Q: The target is a YdhG-like domain-containing protein from Bacteroidota: MIVNYNEAYNQGMRMNTTISSFAEYLQNIPEESKPKLLELMAIIKEAVPQAEEGISYGIPTYKYLGGLVAVGATKKHVAFYVMSNSVLNHFENQLIGMDYATGTIRFKFDGVLPKNLIQEIVKIRVEDNEYIYSQRKTKKK

The starting minibinder is: MTELEKAFDKYEANPTEETQKELERVANELFEKHGLPPLEPYRPEDDFEEYMAAVMQRENEIEQNQ

Structure prediction before any mutation:
């Protein structure tokens, strides 16, 4: 039996799998994170069903007239990327006691997602993108 | 594929100090090109998740200002 050390080494060291869909992403995250991430994705889908779903920088992203929000999972939490510190500051009283920083809110696997807050955040992000888009179209006329 | 996306893919495929520094360099070059100051890419204990959140947010702001 001939063992190919180069192939075994390359397989073990090669982590370059280009994930291209939400379904592919979900197959490659910790099992304990999947229920909470799916729940978060469903909340966002309900709020902005028209958003284009894709993968950027290895994580699920939502686009609507530009980058809108993104989500992801680690071994410790599910992350909701709001992509706007000013939006998080707007909701600061509702975020008391929550784990957030740098345009990101983190949720534990065993907690209850704040559905109404998440949907209000998504709505403001939609309104922001619509406003910016309208300003660019106005300048081109 | 952008240079920033290429640098991220290289880091994700082979996460070393060198590939991380290259990702940070490419990100800051993009920011400088658009008149933005460099994003501090690290604090010694900073999570890569936090860094990429800042990068994605900054890239979106650049796209929206073109």
């Amino acid at each position: 039996m001939i063992v190919n050390y180069n192939e075994a080494y390359n397989q073990g060291m090669r982590m370059n799998t280009t994930i291209s869909s939400f379904a592919e992403y979900l197959q490659n995250i910790p099992e304990e994170s999947k229920p909470k991430l799916l729940e978060l994705m469903a909340i966002i889908k309900e709020a902005v069903p028209q958003a284009e779903e894709g993968i950027s920088y290895g994580i699920p992203t939502y686009k609507y007239l530009g980058g809108l929000v993104a989500v992801g999972a680690t071994k410790k939490h599910v992350a909701f990327y709001v992509m706007s510190n000013s939006v998080l500051n707007h909701f600061e009283n509702q975020l008391i006691g929550m784990d957030y920083a740098t345009g990101t809110i983190r949720f534990k696997f065993d907690g209850v997602l704040p559905k109404n807050l998440i949907q209000e955040i998504v709505k403001i992000r939609v309104e922001d993108n619509e406003y910016i888009y309208s300003q660019r179209k106005t300048k081109k006329k | 594929m952008t240079e920033l996306e290429k640098a991220f893919d290289k880091y994700e495929a082979n996460p070393t100090e060198e590939t991380q520094k290259e990702l940070e360099r490419v990100a800051n070059e993009l920011f400088e090109k658009h008149g933005l100051p460099p994003l501090e890419p690290y604090r010694p204990e900073d999570d890569f998740e936090e860094y990429m959140a800042a990068v994605m947010q900054r890239e979106n702001e650049i796209e929206q200002n073109q």

A: Every structure and change in binding described here is predicted rather than measured.

Q: What happens when the first trial changes binder glutamate 12 to valine and glutamine 64 to arginine?

A: The modelled interface deteriorates, so the starting design remains the incumbent, the best so far. The binder shifts, losing a faint contact from position 12 to target Gly58. Arg64 still rests on target Ile132 but loses the hydrogen bond to Asn129 and sits near Arg125, which may repel it.

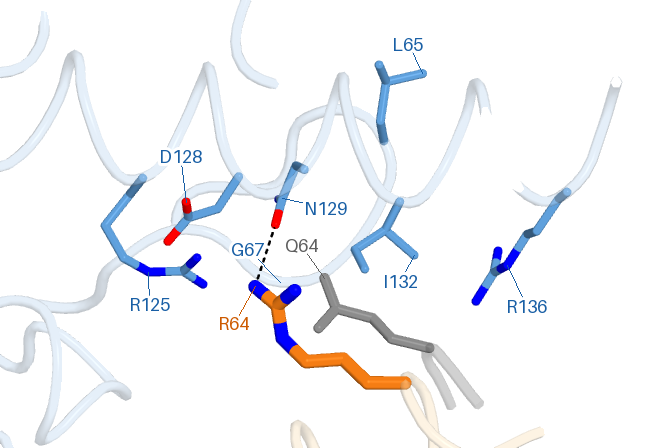
Glutamine 64 to arginine, old side chain gray and new orange, with target residues including Arg125, Asn129 and Ile132 in blue. Only one of the repeated predictions is pictured each time, with dashes for its possible hydrogen bonds; the discussion ignores those that don't recur across predictions.

Q: And glutamate 59 to alanine?

A: The modelled interface deteriorates. Glu59 lies against target Tyr57 and hydrogen-bonds to it, whereas alanine holds no lasting contact and the binder docks differently. The glutamate may help set its orientation.

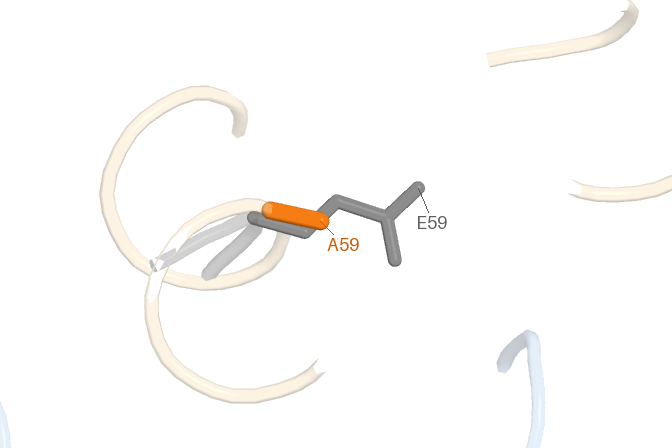
Glutamate 59 to alanine, with the old binder overlaid on the new pose.

Q: Alanine 13 to valine, with glutamate 59 to leucine?

A: Here the modelled interface deteriorates sharply. In a different pose, position 13 leaves target Met15, and Leu59 only grazes target Thr102 instead of bonding to Tyr57. This trial cannot separate the edits' effects.

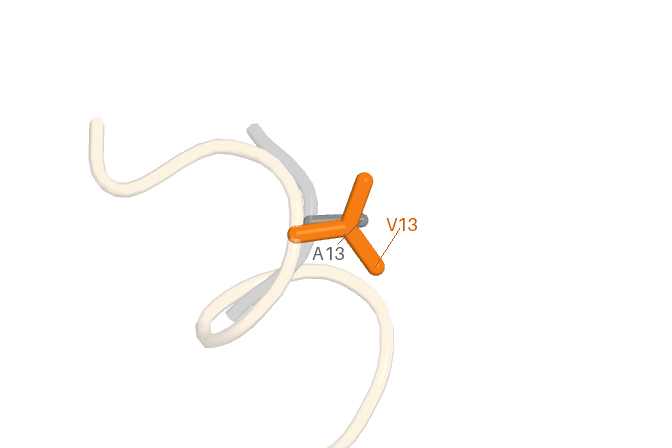
Alanine 13 to valine, with the old binder overlaid on the new pose.

Q: What about glutamine 57 to tryptophan and glutamine 64 to aspartate?

A: The modelled interface deteriorates. Binder position 57 moves from target Met83 and Ser84 to Ile59 and Tyr81, while position 64 trades target Asn129 and Ile132 for Thr74 and Lys76. The new arrangement apparently fails to replace what the glutamines' hydrogen bonds provide.

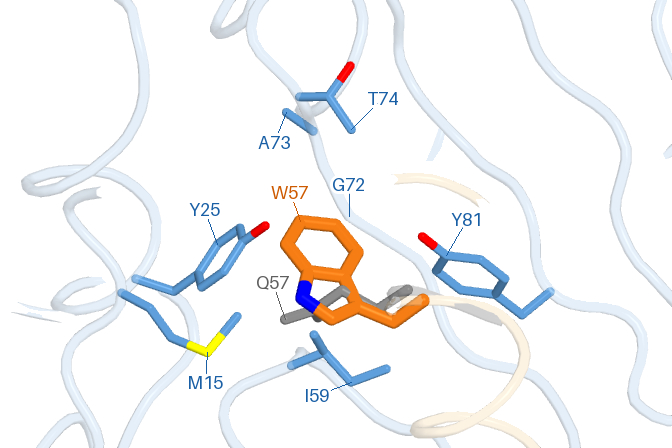
Glutamine 57 to tryptophan near target Ile59 and Tyr81, with the old binder overlaid on the new pose.

Q: Alanine 53 to serine?

A: The modelled interface holds level, and the edit is not kept. Serine preserves alanine's contact with target Tyr81 and adds hydrogen bonds to Thr104 and the Thr102 backbone. These may only repay the cost of taking its hydroxyl out of water.

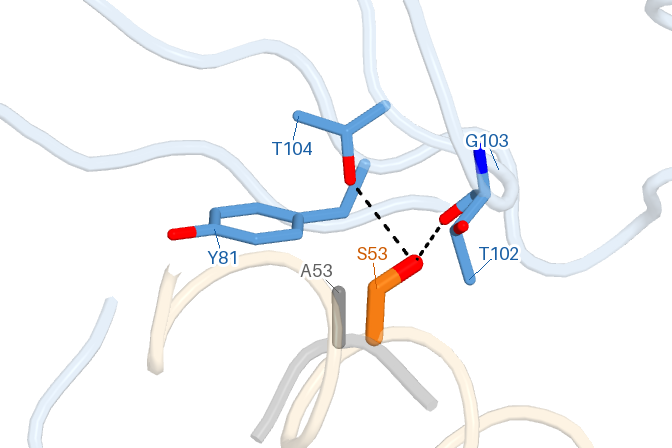
Alanine 53 to serine beside target Tyr81, Thr102 and Thr104.

Q: How does glutamate 59 to isoleucine fare?

A: The modelled interface deteriorates. Isoleucine's side chain cannot hydrogen-bond to target Tyr57, and the contact vanishes as the binder repositions. Greater bulk than alanine seems no remedy.

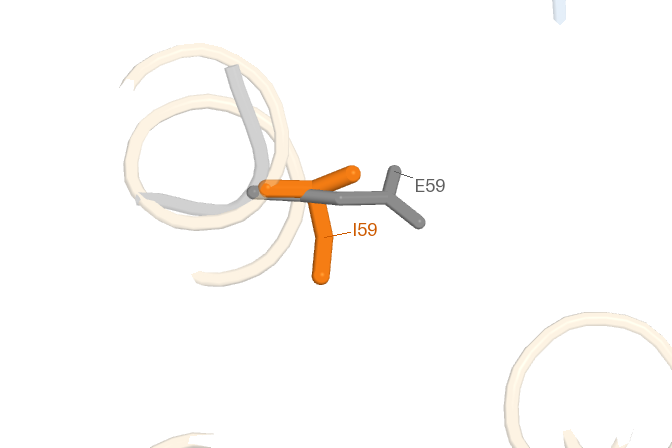
Glutamate 59 to isoleucine, with the old binder overlaid on the new pose.

Q: Glutamate 5 to aspartate, together with glutamate 50 to aspartate?

A: With this pair, the modelled interface deteriorates. The binder sits differently: position 5 leaves target Tyr57 to bond with Asn85 and Thr102, and position 50 switches its salt bridge from target Arg106 to Lys63. Charge is conserved, so shorter reach may be responsible.

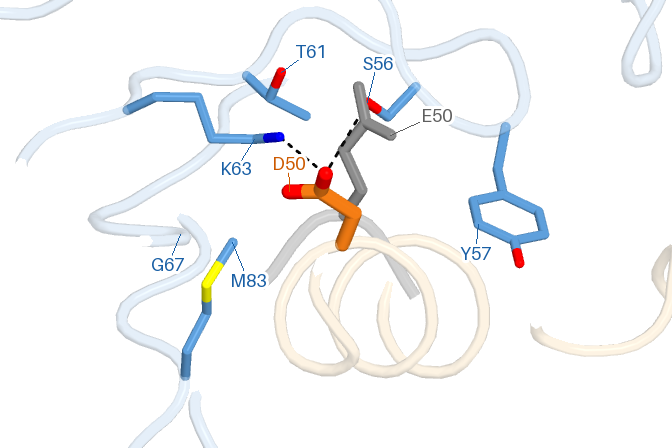
Glutamate 50 to aspartate near target Ser56, Tyr57 and Lys63, with the old binder overlaid on the new pose.

Q: Phenylalanine 8 to isoleucine and methionine 56 to tyrosine?

A: The modelled interface deteriorates severely. Originally both residues touch target Tyr57, with Met56 also covering target Ile59 and Tyr81. The edited binder cannot be placed reliably, so disrupted hydrophobic packing is only a guess.

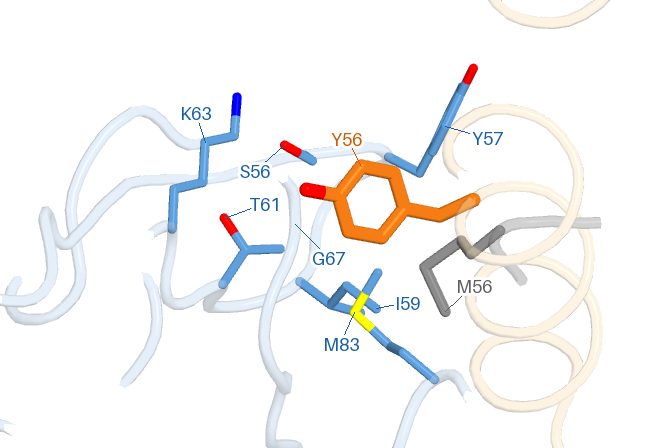
Methionine 56 to tyrosine, with target Tyr57, Ile59 and Met83.

Q: What about phenylalanine 8 to tyrosine?

A: The modelled interface improves greatly, making this the incumbent. The ring stays against target Tyr57, and the residue now hydrogen-bonds to the target backbone at Tyr57 and Gly58, so the added hydroxyl plausibly anchors that loop. As the pose adjusts, binder Asp47 meets target Thr74, and binder Glu49 exchanges target His77 and Arg106 for Tyr25 and Ile59.

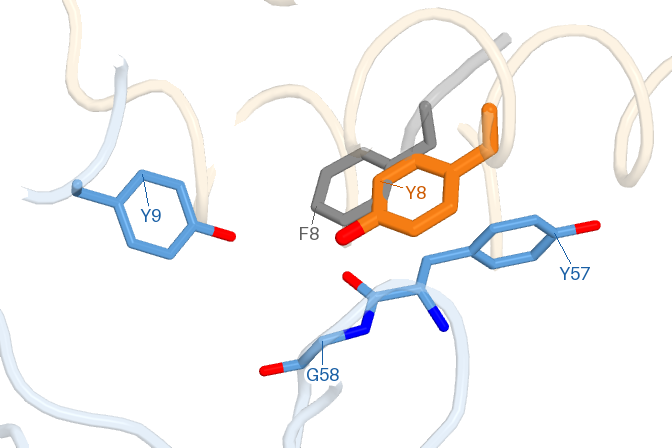
Phenylalanine 8 to tyrosine beside target Tyr9, Tyr57 and Gly58.

Q: Glutamine 20 to methionine, with tyrosine 42 to phenylalanine?

A: The modelled interface improves, and both edits join Tyr8 in the incumbent. Neither position steadily touches the target before or after, and some packing elsewhere is lost, including binder Asp47 on target Thr74. The contacts do not explain this gain.

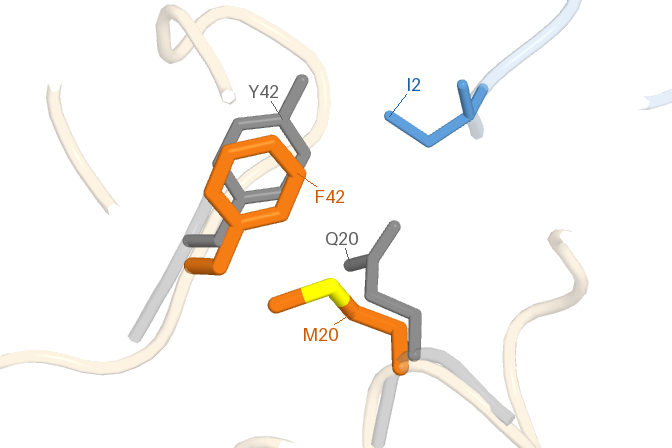
Tyrosine 42 to phenylalanine and glutamine 20 to methionine, with target Ile2.

Q: Glutamate 5 to arginine and glutamate 49 to lysine?

A: The modelled interface deteriorates. Arg5 keeps the contact with target Tyr57, but Lys49 merely brushes the surface in a shifted pose, losing glutamate's hydrogen bonds to target Tyr25 and Tyr81. Those hydroxyls probably suit an acceptor, though neither edit is tested alone.

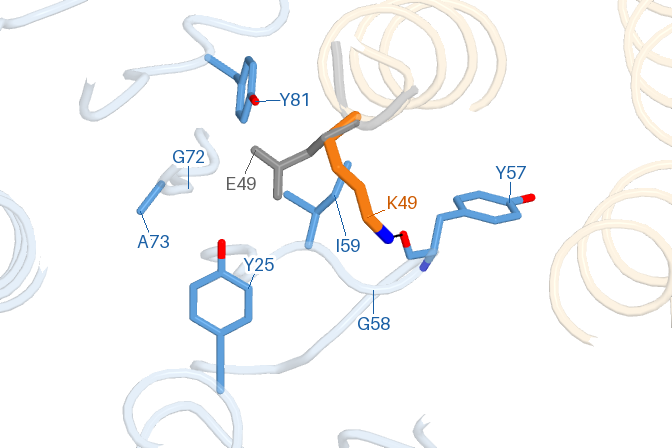
Glutamate 49 to lysine near target Tyr25, Ile59 and Tyr81.

Q: What comes of proline 15 to alanine with glutamine 64 to methionine?

A: Little changes in the modelled interface, and the incumbent stays. Position 15 moves from target Asn6 to Tyr9. Met64 lies against target Asn129 and Ile132 without glutamine's hydrogen bonds, suggesting that packing can suffice there.

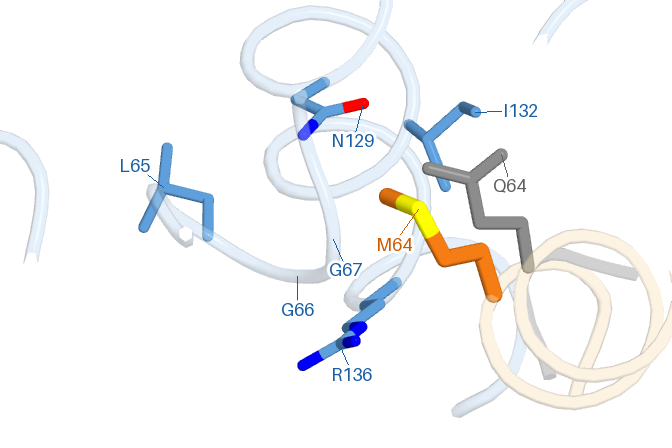
Glutamine 64 to methionine beside target Asn129, Ile132 and Arg136.

Q: Alanine 53 to tryptophan?

A: The modelled interface deteriorates badly. Tryptophan reaches beyond target Tyr81 to Met83 and Gly103, but the binder shifts: its Glu50 loses target Tyr81, and its Met56 and Asn60 lose target Met83. The large ring probably wedges its neighbours away where alanine or serine fits.

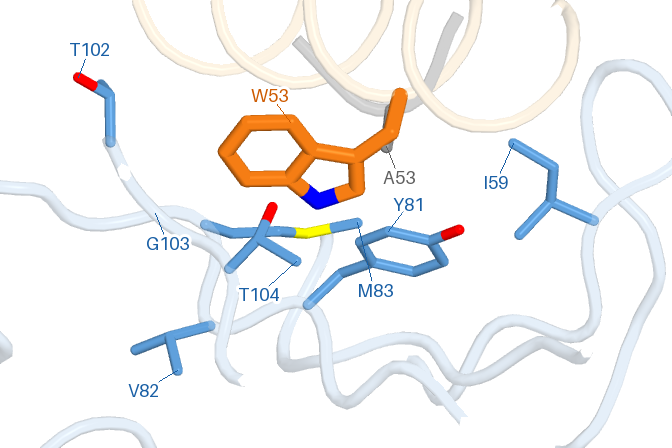
Alanine 53 to tryptophan among target Tyr81, Met83 and Gly103.

Q: And glutamate 12 to valine by itself?

A: The modelled interface is essentially unchanged, so Glu12 stays. Valine touches target Thr17, where glutamate has no steady partner. This hints that Arg64 causes the first trial's setback, although the incumbent differs.

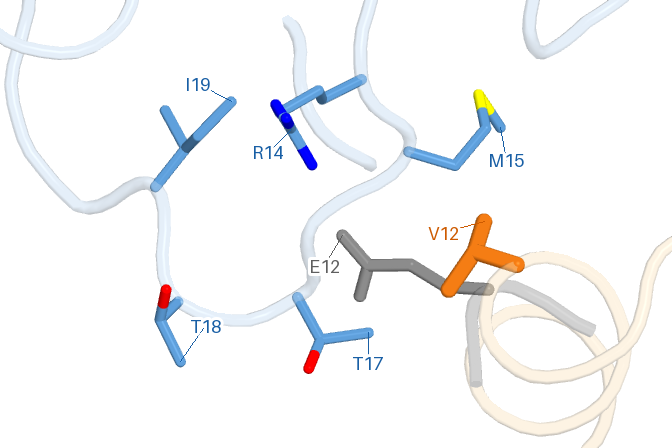
Glutamate 12 to valine near target Met15 and Thr17.

Q: Leucine 4 to phenylalanine?

A: The modelled interface deteriorates. Either residue contacts target Tyr57, but with phenylalanine the pose moves, binder Glu5 leaves that tyrosine, and binder Tyr8 loses its bond to target Gly58. The ring may crowd this cluster.

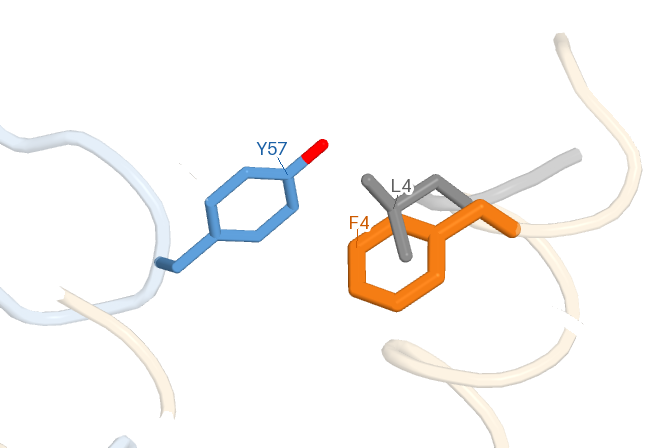
Leucine 4 to phenylalanine beside target Tyr57.

Q: What does glutamate 59 to leucine do alone?

A: It makes the modelled interface deteriorate. Leucine still leans on target Tyr57, but the hydrogen bond disappears and the binder shifts. Together with alanine and isoleucine, this suggests that the carboxylate matters.

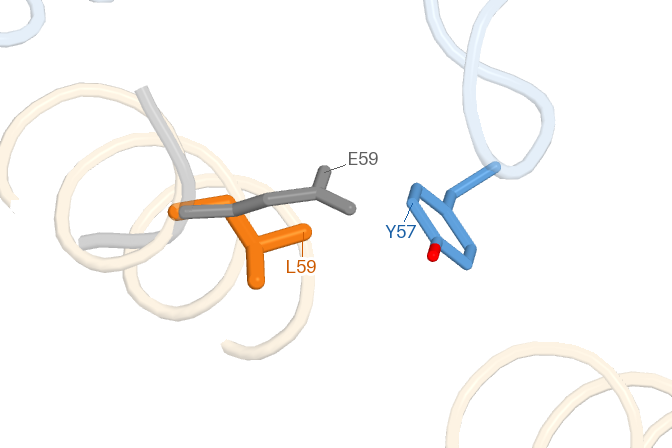
Glutamate 59 to leucine beside target Tyr57.

Q: Alanine 13 to tyrosine and glutamate 63 to tryptophan?

A: The modelled interface stays about level, and neither is kept. With a shift in pose, the previously free position 13 reaches target Tyr5, Arg14 and Met15. Trp63 retains a backbone bond to target Arg136 and adds packing there and on Leu65 and Gly66. Why this brings no gain is unclear.

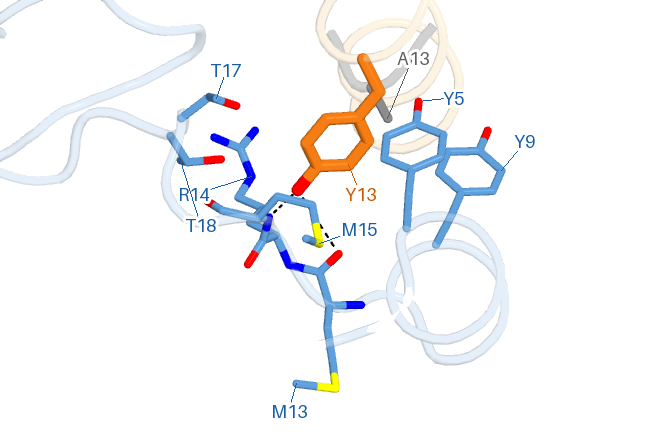
Alanine 13 to tyrosine near target Tyr5, Arg14 and Met15.

Q: Proline 15 to threonine?

A: The modelled interface is much the same, leaving the incumbent in place. Threonine gives up proline's contact with target Asn6, which therefore seems dispensable.

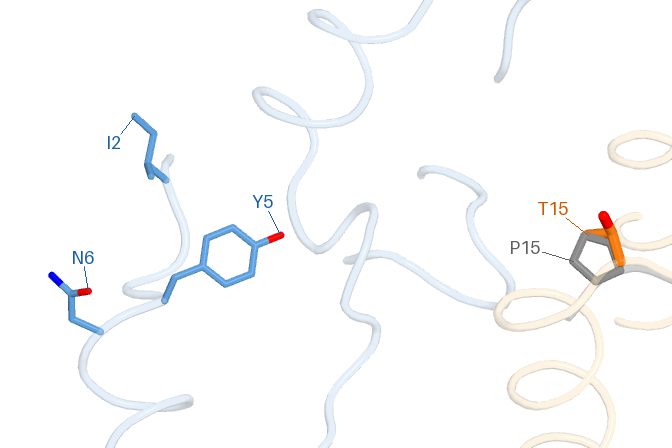
Proline 15 to threonine, with target Ile2, Tyr5 and Asn6.

Q: Which design comes out best overall?

A: The one carrying phenylalanine 8 to tyrosine, glutamine 20 to methionine and tyrosine 42 to phenylalanine. Its modelled interface improves greatly on the start and is predicted with confidence.

Its sequence is: MTELEKAYDKYEANPTEETMKELERVANELFEKHGLPPLEPFRPEDDFEEYMAAVMQRENEIEQNQ

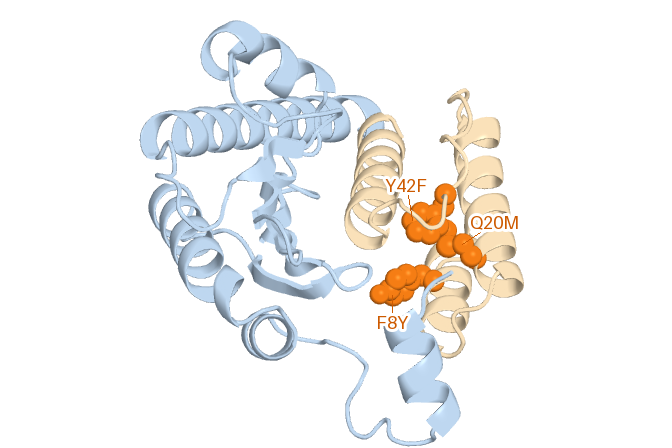
The final complex, target pale blue and binder pale orange, with the edited Tyr8, Met20 and Phe42 as orange spheres.

Q: What does this target want from a binder?

A: The predictions favor surrounding target Tyr57 with close packing and well-placed hydrogen bonds. On the binder, that means tyrosine at 8 to reach the loop backbone, glutamate at 59 to bond with the target tyrosine, and leucine rather than phenylalanine at 4, with Met52 and Met56 alongside.

Around target Tyr81, they favor a small binder residue at 53 and probably glutamate at 49. The best design also keeps Glu50 paired with target Arg106, and polar contacts from its own Gln57, Asn60 and Gln64. Binder Met20 and Phe42 are favored as a pair, for reasons unknown.

They argue against a large ring at binder position 53, aliphatic replacements at 59 and, less certainly, positive charge at 49 or 64. Extra contacts from positions 12, 13 and 63 bring no clear predicted benefit.